Mutating a Two-Helix Minibinder Against an ADF-H Domain Protein

The target was an ADF-H domain-containing protein from Autobranchia.

Target sequence: MAQNVQVCEVPQEVVDKLKKFRFRKEKNIAAIMLKVEKKTMKIIIEEEFDDCTIDELQAELPASQPRYLVISYVRHHDDGRVSYPLCFVFSSPVGCHPEQQMMYAGSVLCLIQTLGLTKTFDIRNPEEFDEEWLLQQLGKV

Starting binder sequence: GEEELSKEGYLKLFKKYYKIYSKQIYAYIQQKRENGEEVNLEIVNFIIRIIRSALEEFFEEFLKQ

This is the structural model for those sequences.
Amino acid sequence: MAQNVQVCEVPQEVVDKLKKFRFRKEKNIAAIMLKVEKKTMKIIIEEEFDDCTIDELQAELPASQPRYLVISYVRHHDDGRVSYPLCFVFSSPVGCHPEQQMMYAGSVLCLIQTLGLTKTFDIRNPEEFDEEWLLQQLGKV
Amino acid sequence: GEEELSKEGYLKLFKKYYKIYSKQIYAYIQQKRENGEEVNLEIVNFIIRIIRSALEEFFEEFLKQ
Repeated sequence: MAQNVQVCEVPQEVVDKLKKFRFRKEKNIAAIMLKVEKKTMKIIIEEEFDDCTIDELQAELPASQPRYLVISYVRHHDDGRVSYPLCFVFSSPVGCHPEQQMMYAGSVLCLIQTLGLTKTFDIRNPEEFDEEWLLQQLGKV
Repeated sequence: GEEELSKEGYLKLFKKYYKIYSKQIYAYIQQKRENGEEVNLEIVNFIIRIIRSALEEFFEEFLKQ
């Protein structure tokens, strides 16, 4: 994104990890939690969840700090099809420090473009992030 | 500054990020036009919503100062 004004860098290590994650073949829910490292202004991988539930991811979200989640979800459709949407969720809790909010918000476009993410969602508090909410969001798109 | 932003500090922060957000949206639209691609309005709307929330939170804190 040489023409874009960048707030935080997305290191090639993160790009490569997410490319591999996108093409995973496992038929379970998995996720990667990303954060901004303020000292370097880089997006870093905070934690990887190899086999998880949405409730477990909710429990890992900080109540007062922003985070990004990239989720490989398992969606069972009414007609019996199974799909594996790659979802981006920006958790931006109400009451976070304004500079953190602005810094994270300013990094979203570059991040989703760099990683090729199209199913993008946001929450304003971790308690609203559950499987029912995610399915509802996925049904809209 | 640390967590104790003066009124001038808040204005400086606002000017910085407002300019960044505006340029990012503009650059995204220009990139799509240069590539002969349609602008994905769902992405634009998502980004605008994210930015609005961040700015609202910023101003709520600024007004407390």

The structures and binding effects described here are computed estimates, presumed reasonable but never measured.

The first variant carried L13M and Y21H in the binder's first helix and gave a large predicted loss. The starting binder therefore remained the working design, the best so far and the basis for further mutation. Y21 had rested against target M102 and G106 and hydrogen-bonded to the M102 backbone. H21 preserved these contacts and added a bond to the G106 backbone, while M13 touched target P98 as well as E99. The contacts do not explain the loss, although the smaller, more polar histidine may have covered this surface less well.

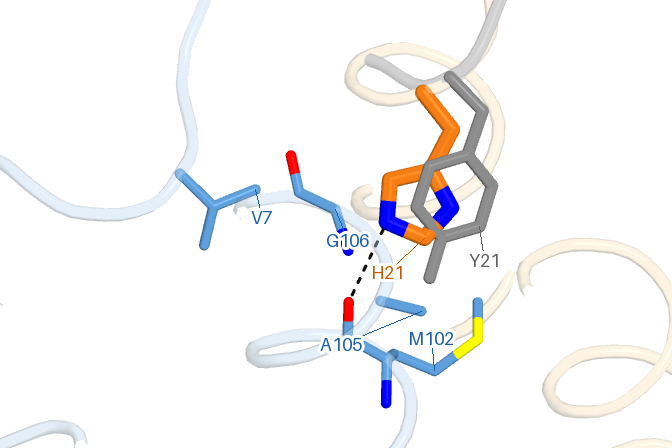
Y21H is shown with the old side chain in gray, the new one in orange, and target V7, M102, A105 and G106 in blue. These views use one predicted model apiece and draw its polar contacts as dashes; the text follows the consensus of the predictions, so the two can differ.

K23M with K64A left predicted binding essentially unchanged, and neither mutation was kept. Methionine lay against target V5 as K23 had done, which suggests that the hydrocarbon part of the lysine mattered more there than its charge. Position 64, at the end of the second helix, had no lasting contact with the target in either form.

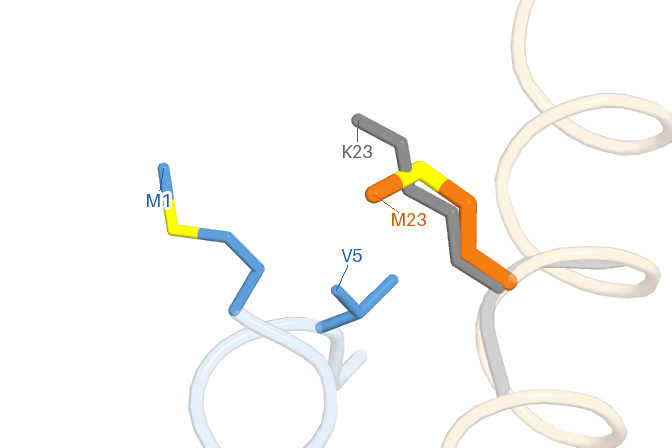
K23M is shown with target M1 and V5.

Combining A54W and F58L in the second helix led to a predicted loss. Both original residues touched target M102, as did their replacements, and L58 also reached P98. Binder L5 met target P98 and binder K16 paired with target E99, but binder E57 and E61 lost their packing on Q101 and P98, respectively. The bulky tryptophan may have displaced its neighbors, though its effect was not tested alone.

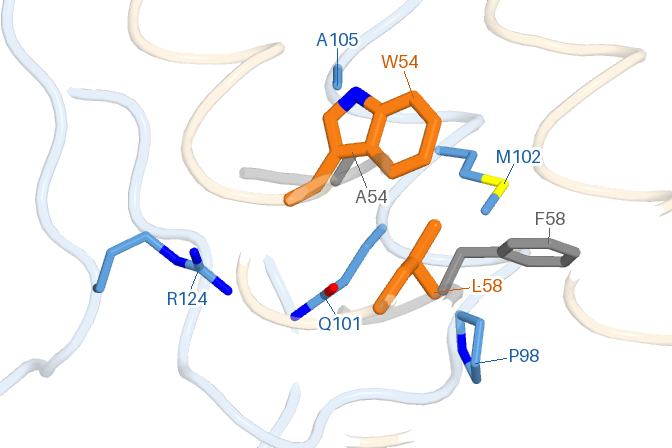
A54W and F58L are shown with target P98, Q101, M102, A105 and R124.

A predicted loss followed from I43T and L55A, both in the second helix. I43 had only grazed target L109 and I112, and T43 settled against I112. A55 gave up the faint contact of L55 with target M102, and binder E61 parted from P98. Since little direct contact disappeared, the cost may have come from removing hydrophobic bulk that supported the binder's own helices.

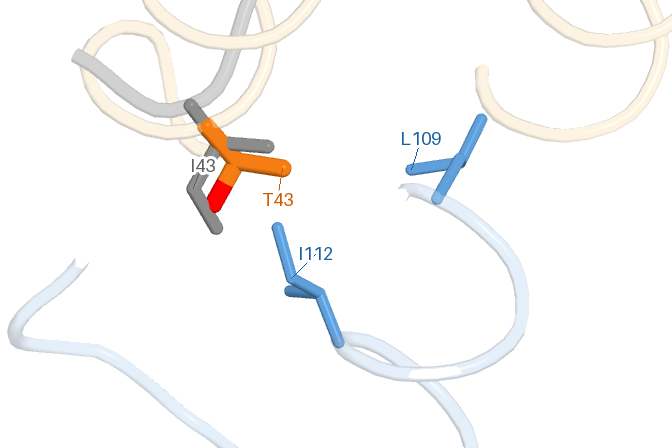
I43T is shown with target L109 and I112.

R49D and A54T together produced a large predicted loss. R49 had formed a salt bridge with target D122, whereas D49 made no persistent contact. T54 touched target P98 in addition to M102. The binder shifted on the target, and its F46 left F88, V108 and T120 while picking up F90. Repulsion between the two aspartates is a plausible cause, but the branched threonine could also have contributed.

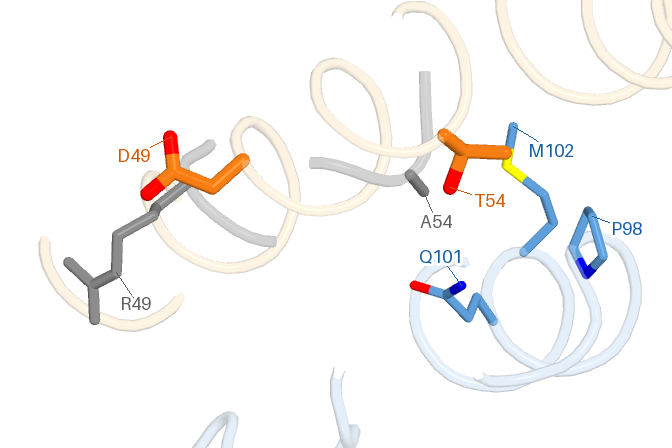
A54T and R49D are shown with target P98, Q101 and M102, with the old binder superimposed on the new pose.

The variant with Q31V and I43Y showed a predicted loss. In the first helix, valine could not maintain the hydrogen bond from Q31 to target Q113, and it touched target A2 instead. Y43 reached farther than the isoleucine, lying against target I112 and Q113 and bonding to the backbone of I112 and L117. These added contacts did not amount to an improvement, perhaps because burying a hydroxyl group also costs its bonds to water.

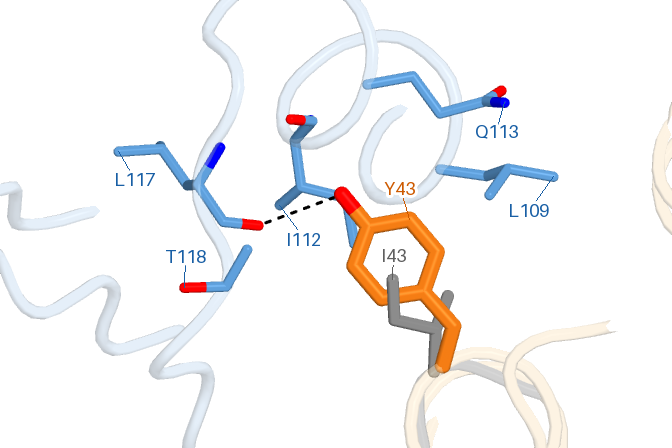
I43Y is shown with target L109, I112, Q113, L117 and T118.

With F46M and I50M, the predicted loss was large. Binder F46 had packed against target F88, V108, T120, F121 and D122, and I50 against F90, A105, V108 and D122. M46 exchanged F88 for F90, while M50 retained only F90 and D122. Farther along the helix, binder E57, F58 and E61 lost packing contacts too. Methionine is hydrophobic but flexible, so this patch, where a target helix meets the strands, probably preferred the firmer shapes of an aromatic ring and a branched chain.

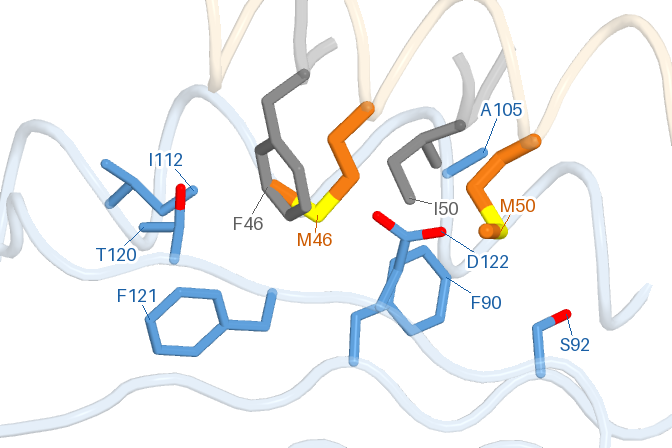
F46M and I50M are shown with target F90, S92, A105, I112, T120, F121 and D122.

Pairing A27L with Q31V made no appreciable predicted difference and was not carried forward. A27 had just brushed target Q3, and the longer leucine reached V5. V31 again lacked the hydrogen bond to target Q113. Either that bond was dispensable or the leucine compensated for it. The result cast suspicion on I43Y as the source of the earlier loss with Q31V, without proving it responsible.

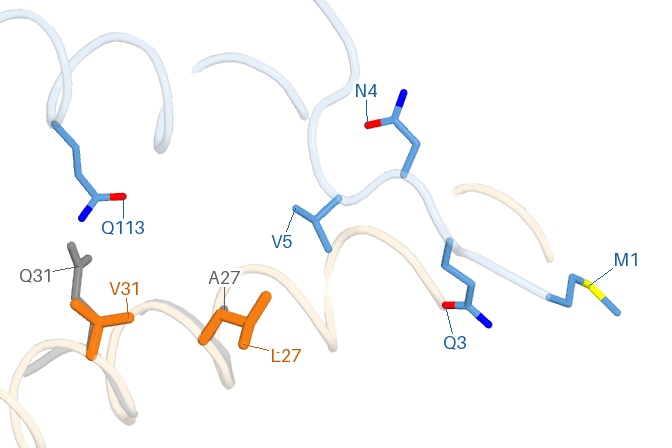
A27L and Q31V are shown with target M1, Q3, N4, V5 and Q113.

Introducing two lysines, A54K and E61K, brought a predicted loss. K54 left target M102 to lie along Q101 and hydrogen-bond to S92, and K61 did not keep the contact of E61 with target P98. Binder F58 lost M102, which F14 now touched, and binder E57 no longer packed against Q101. Tryptophan, threonine and lysine at position 54 had now all accompanied losses. This suggested a site suited to a small residue, although each had come with a second mutation.

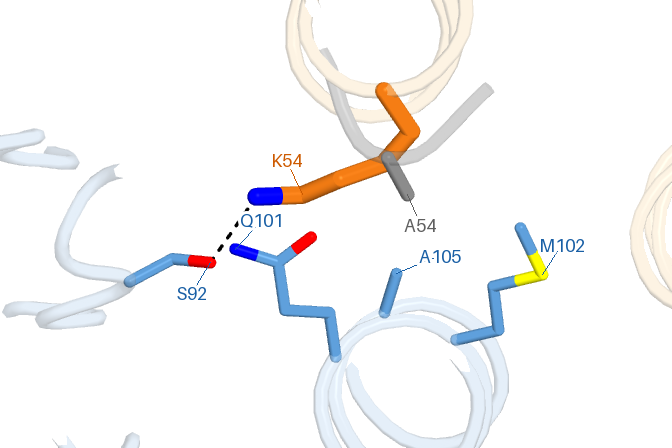
A54K is shown with target S92, Q101, M102 and A105.

I47L and E57D were neutral in prediction, so the working design stayed as it was. L47 held on to target L109 but not V108. E57 had touched target V94 and Q101, bonded to the G95 backbone and formed a salt bridge with R124. The shorter D57 gave up V94 and G95, but kept the salt bridge and hydrogen-bonded to Q101. Apparently either acid could serve this polar site.

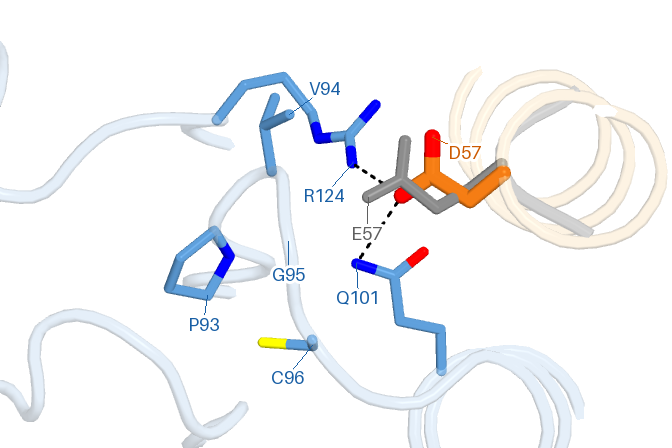
E57D is shown with target P93, V94, G95, C96, Q101 and R124.

N45D and F58A, both in the second helix, gave a predicted gain and entered the working design. Position 45 had no regular contact with the target before or after. F58 had packed against target M102, whereas A58 only skimmed P98 and M102, and binder E57 lost its packing on Q101. The contacts offer no clear reason for the gain. Alanine favors helices and may have relieved crowding, but the added charge at 45 could also have helped.

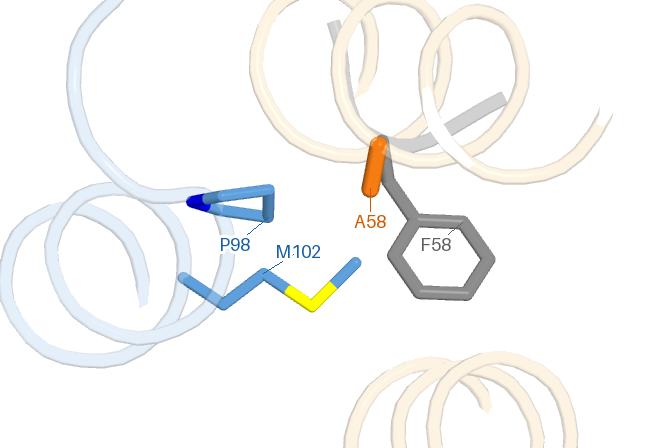
F58A is shown with target P98 and M102.

Adding I51Q and E61A yielded a predicted gain, and both joined N45D and F58A in the working design. I51 had lightly touched target A105, and Q51 was similarly tentative against A105 and G106. A61 retained only a trace of the contact between E61 and target P98, while binder L55 now packed against M102. The second helix may have settled more comfortably on the target, though neither mutation could be credited alone.

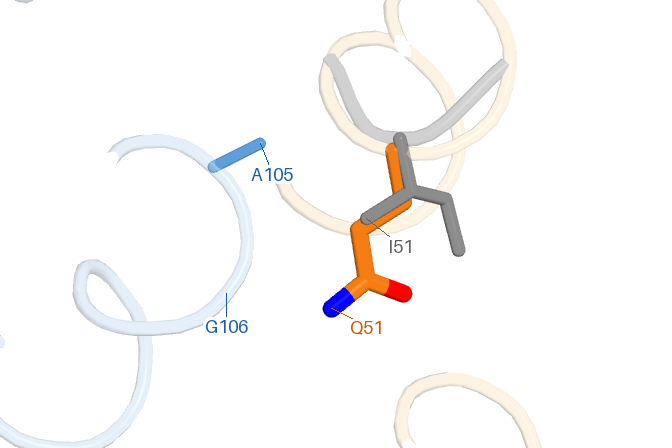
I51Q is shown with target A105 and G106.

Against this working design, R49K with S53T registered neither a predicted gain nor a loss and was set aside. K49 preserved the salt bridge with target D122, and T53, like S53, scarcely reached target R124. Taken with the R49D variant, this suggested that position 49 needed a positive charge more than arginine in particular.

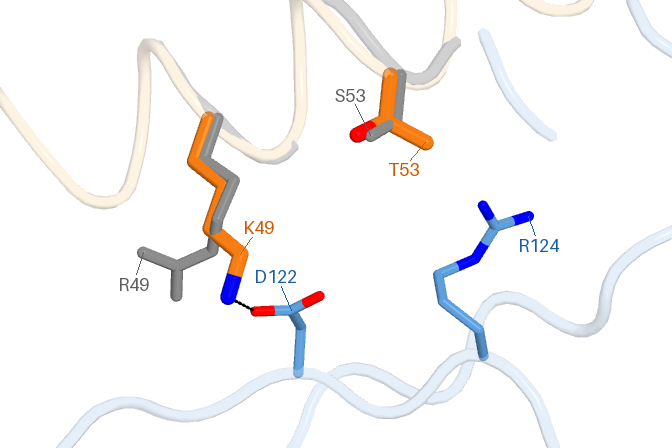
R49K and S53T are shown with target D122 and R124.

Predicted binding held steady with E42D and S53T, which were not adopted. Neither acid at binder position 42 engaged the target consistently, and T53 again stayed on the fringe of target R124. Binder Q51 drew against target A105 without evident benefit. Both mutated positions seemed to tolerate conservative changes.

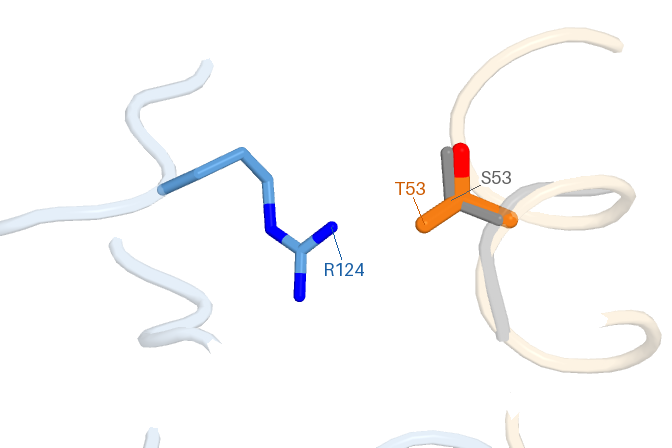
S53T is shown with target R124.

R49K combined with E57D came out level with the working design in prediction and did not replace it. K49 kept the salt bridge to target D122 and also packed against that residue. D57 retained the hydrogen bond to target Q101 and the salt bridge to R124 that E57 made in this background, and added packing on Q101. Both charge pairs thus survived a change of side chain.

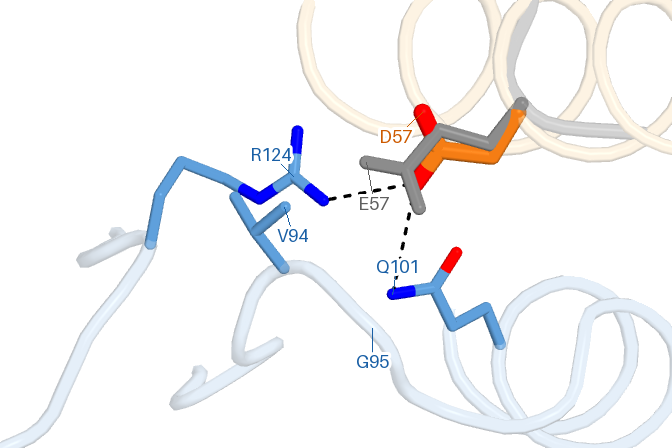
E57D is shown with target V94, G95, Q101 and R124.

The mutations E3K and Y21E caused a predicted loss. Position 3, in the binder's opening loop, bonded to target H97 through its backbone, and the bond survived the charge reversal. Y21 had covered target M102, A105 and G106 and bonded to the M102 backbone, but E21 made no stable contact. The tyrosine was the likelier source of the loss, since a charged carboxylate poorly matches this largely nonpolar surface. The earlier Y21H variant pointed the same way.

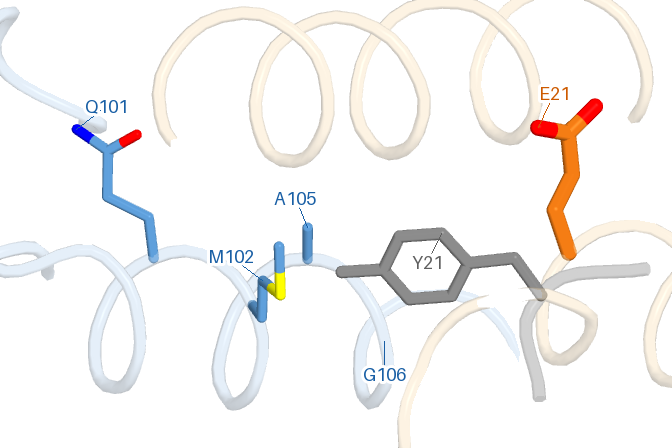
Y21E is shown with target Q101, M102, A105 and G106.

E57D with F59Y had no clear predicted effect, and the working design was retained. D57 once more engaged target Q101 and R124, while neither aromatic residue at 59 had a sustained contact with the target. Binder F46 lost V108 and binder L55 lost M102, which suggested that individual packing contacts could lapse at little cost.

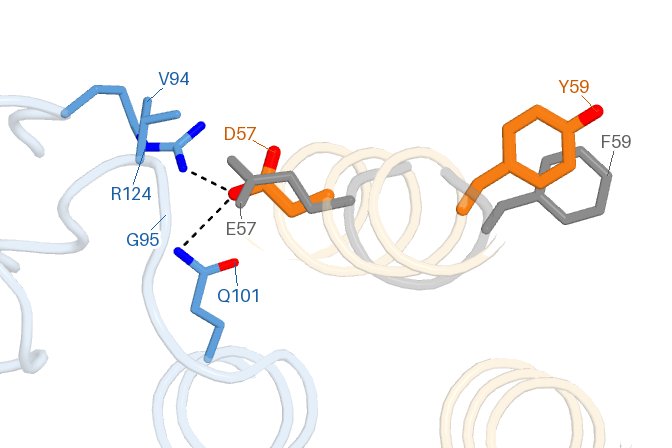
E57D and F59Y are shown with target V94, G95, Q101 and R124.

The best design overall carried N45D, I51Q, F58A and E61A. It showed a predicted gain over the starting binder, and its interface was modelled with confidence.

Final binder sequence: GEEELSKEGYLKLFKKYYKIYSKQIYAYIQQKRENGEEVNLEIVDFIIRIQRSALEEAFEAFLKQ

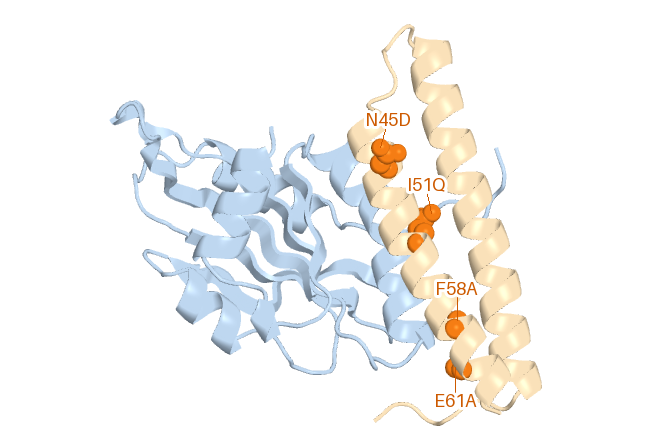
The final complex is shown with the target in pale blue, the binder in pale orange and the side chains that differ from the start as orange spheres.

For this target, the predictions favored firm hydrophobic side chains at binder positions 46 and 50, with phenylalanine and isoleucine covering the patch around target F88, F90, A105 and V108. They favored tyrosine at 21, against target M102, A105 and G106, and isoleucine at 43, beside I112. Either isoleucine or leucine served at 47. Binder Y17, Q24 and Y28 also lined the interface, but they were never mutated. Two charge pairs were favored as well: arginine or lysine at 49 facing target D122, and glutamate or aspartate at 57 facing R124.

Near target P98 and M102, the predictions favored alanine at binder positions 54, 58 and 61, and the best design had glutamine at 51. They argued against an acid at 49, histidine or glutamate at 21, methionine at both 46 and 50, threonine or tyrosine at 43, and larger residues at 54. Because mutations were always made in pairs, these preferences remained inferences, and additional contacts alone did not reliably bring a predicted gain.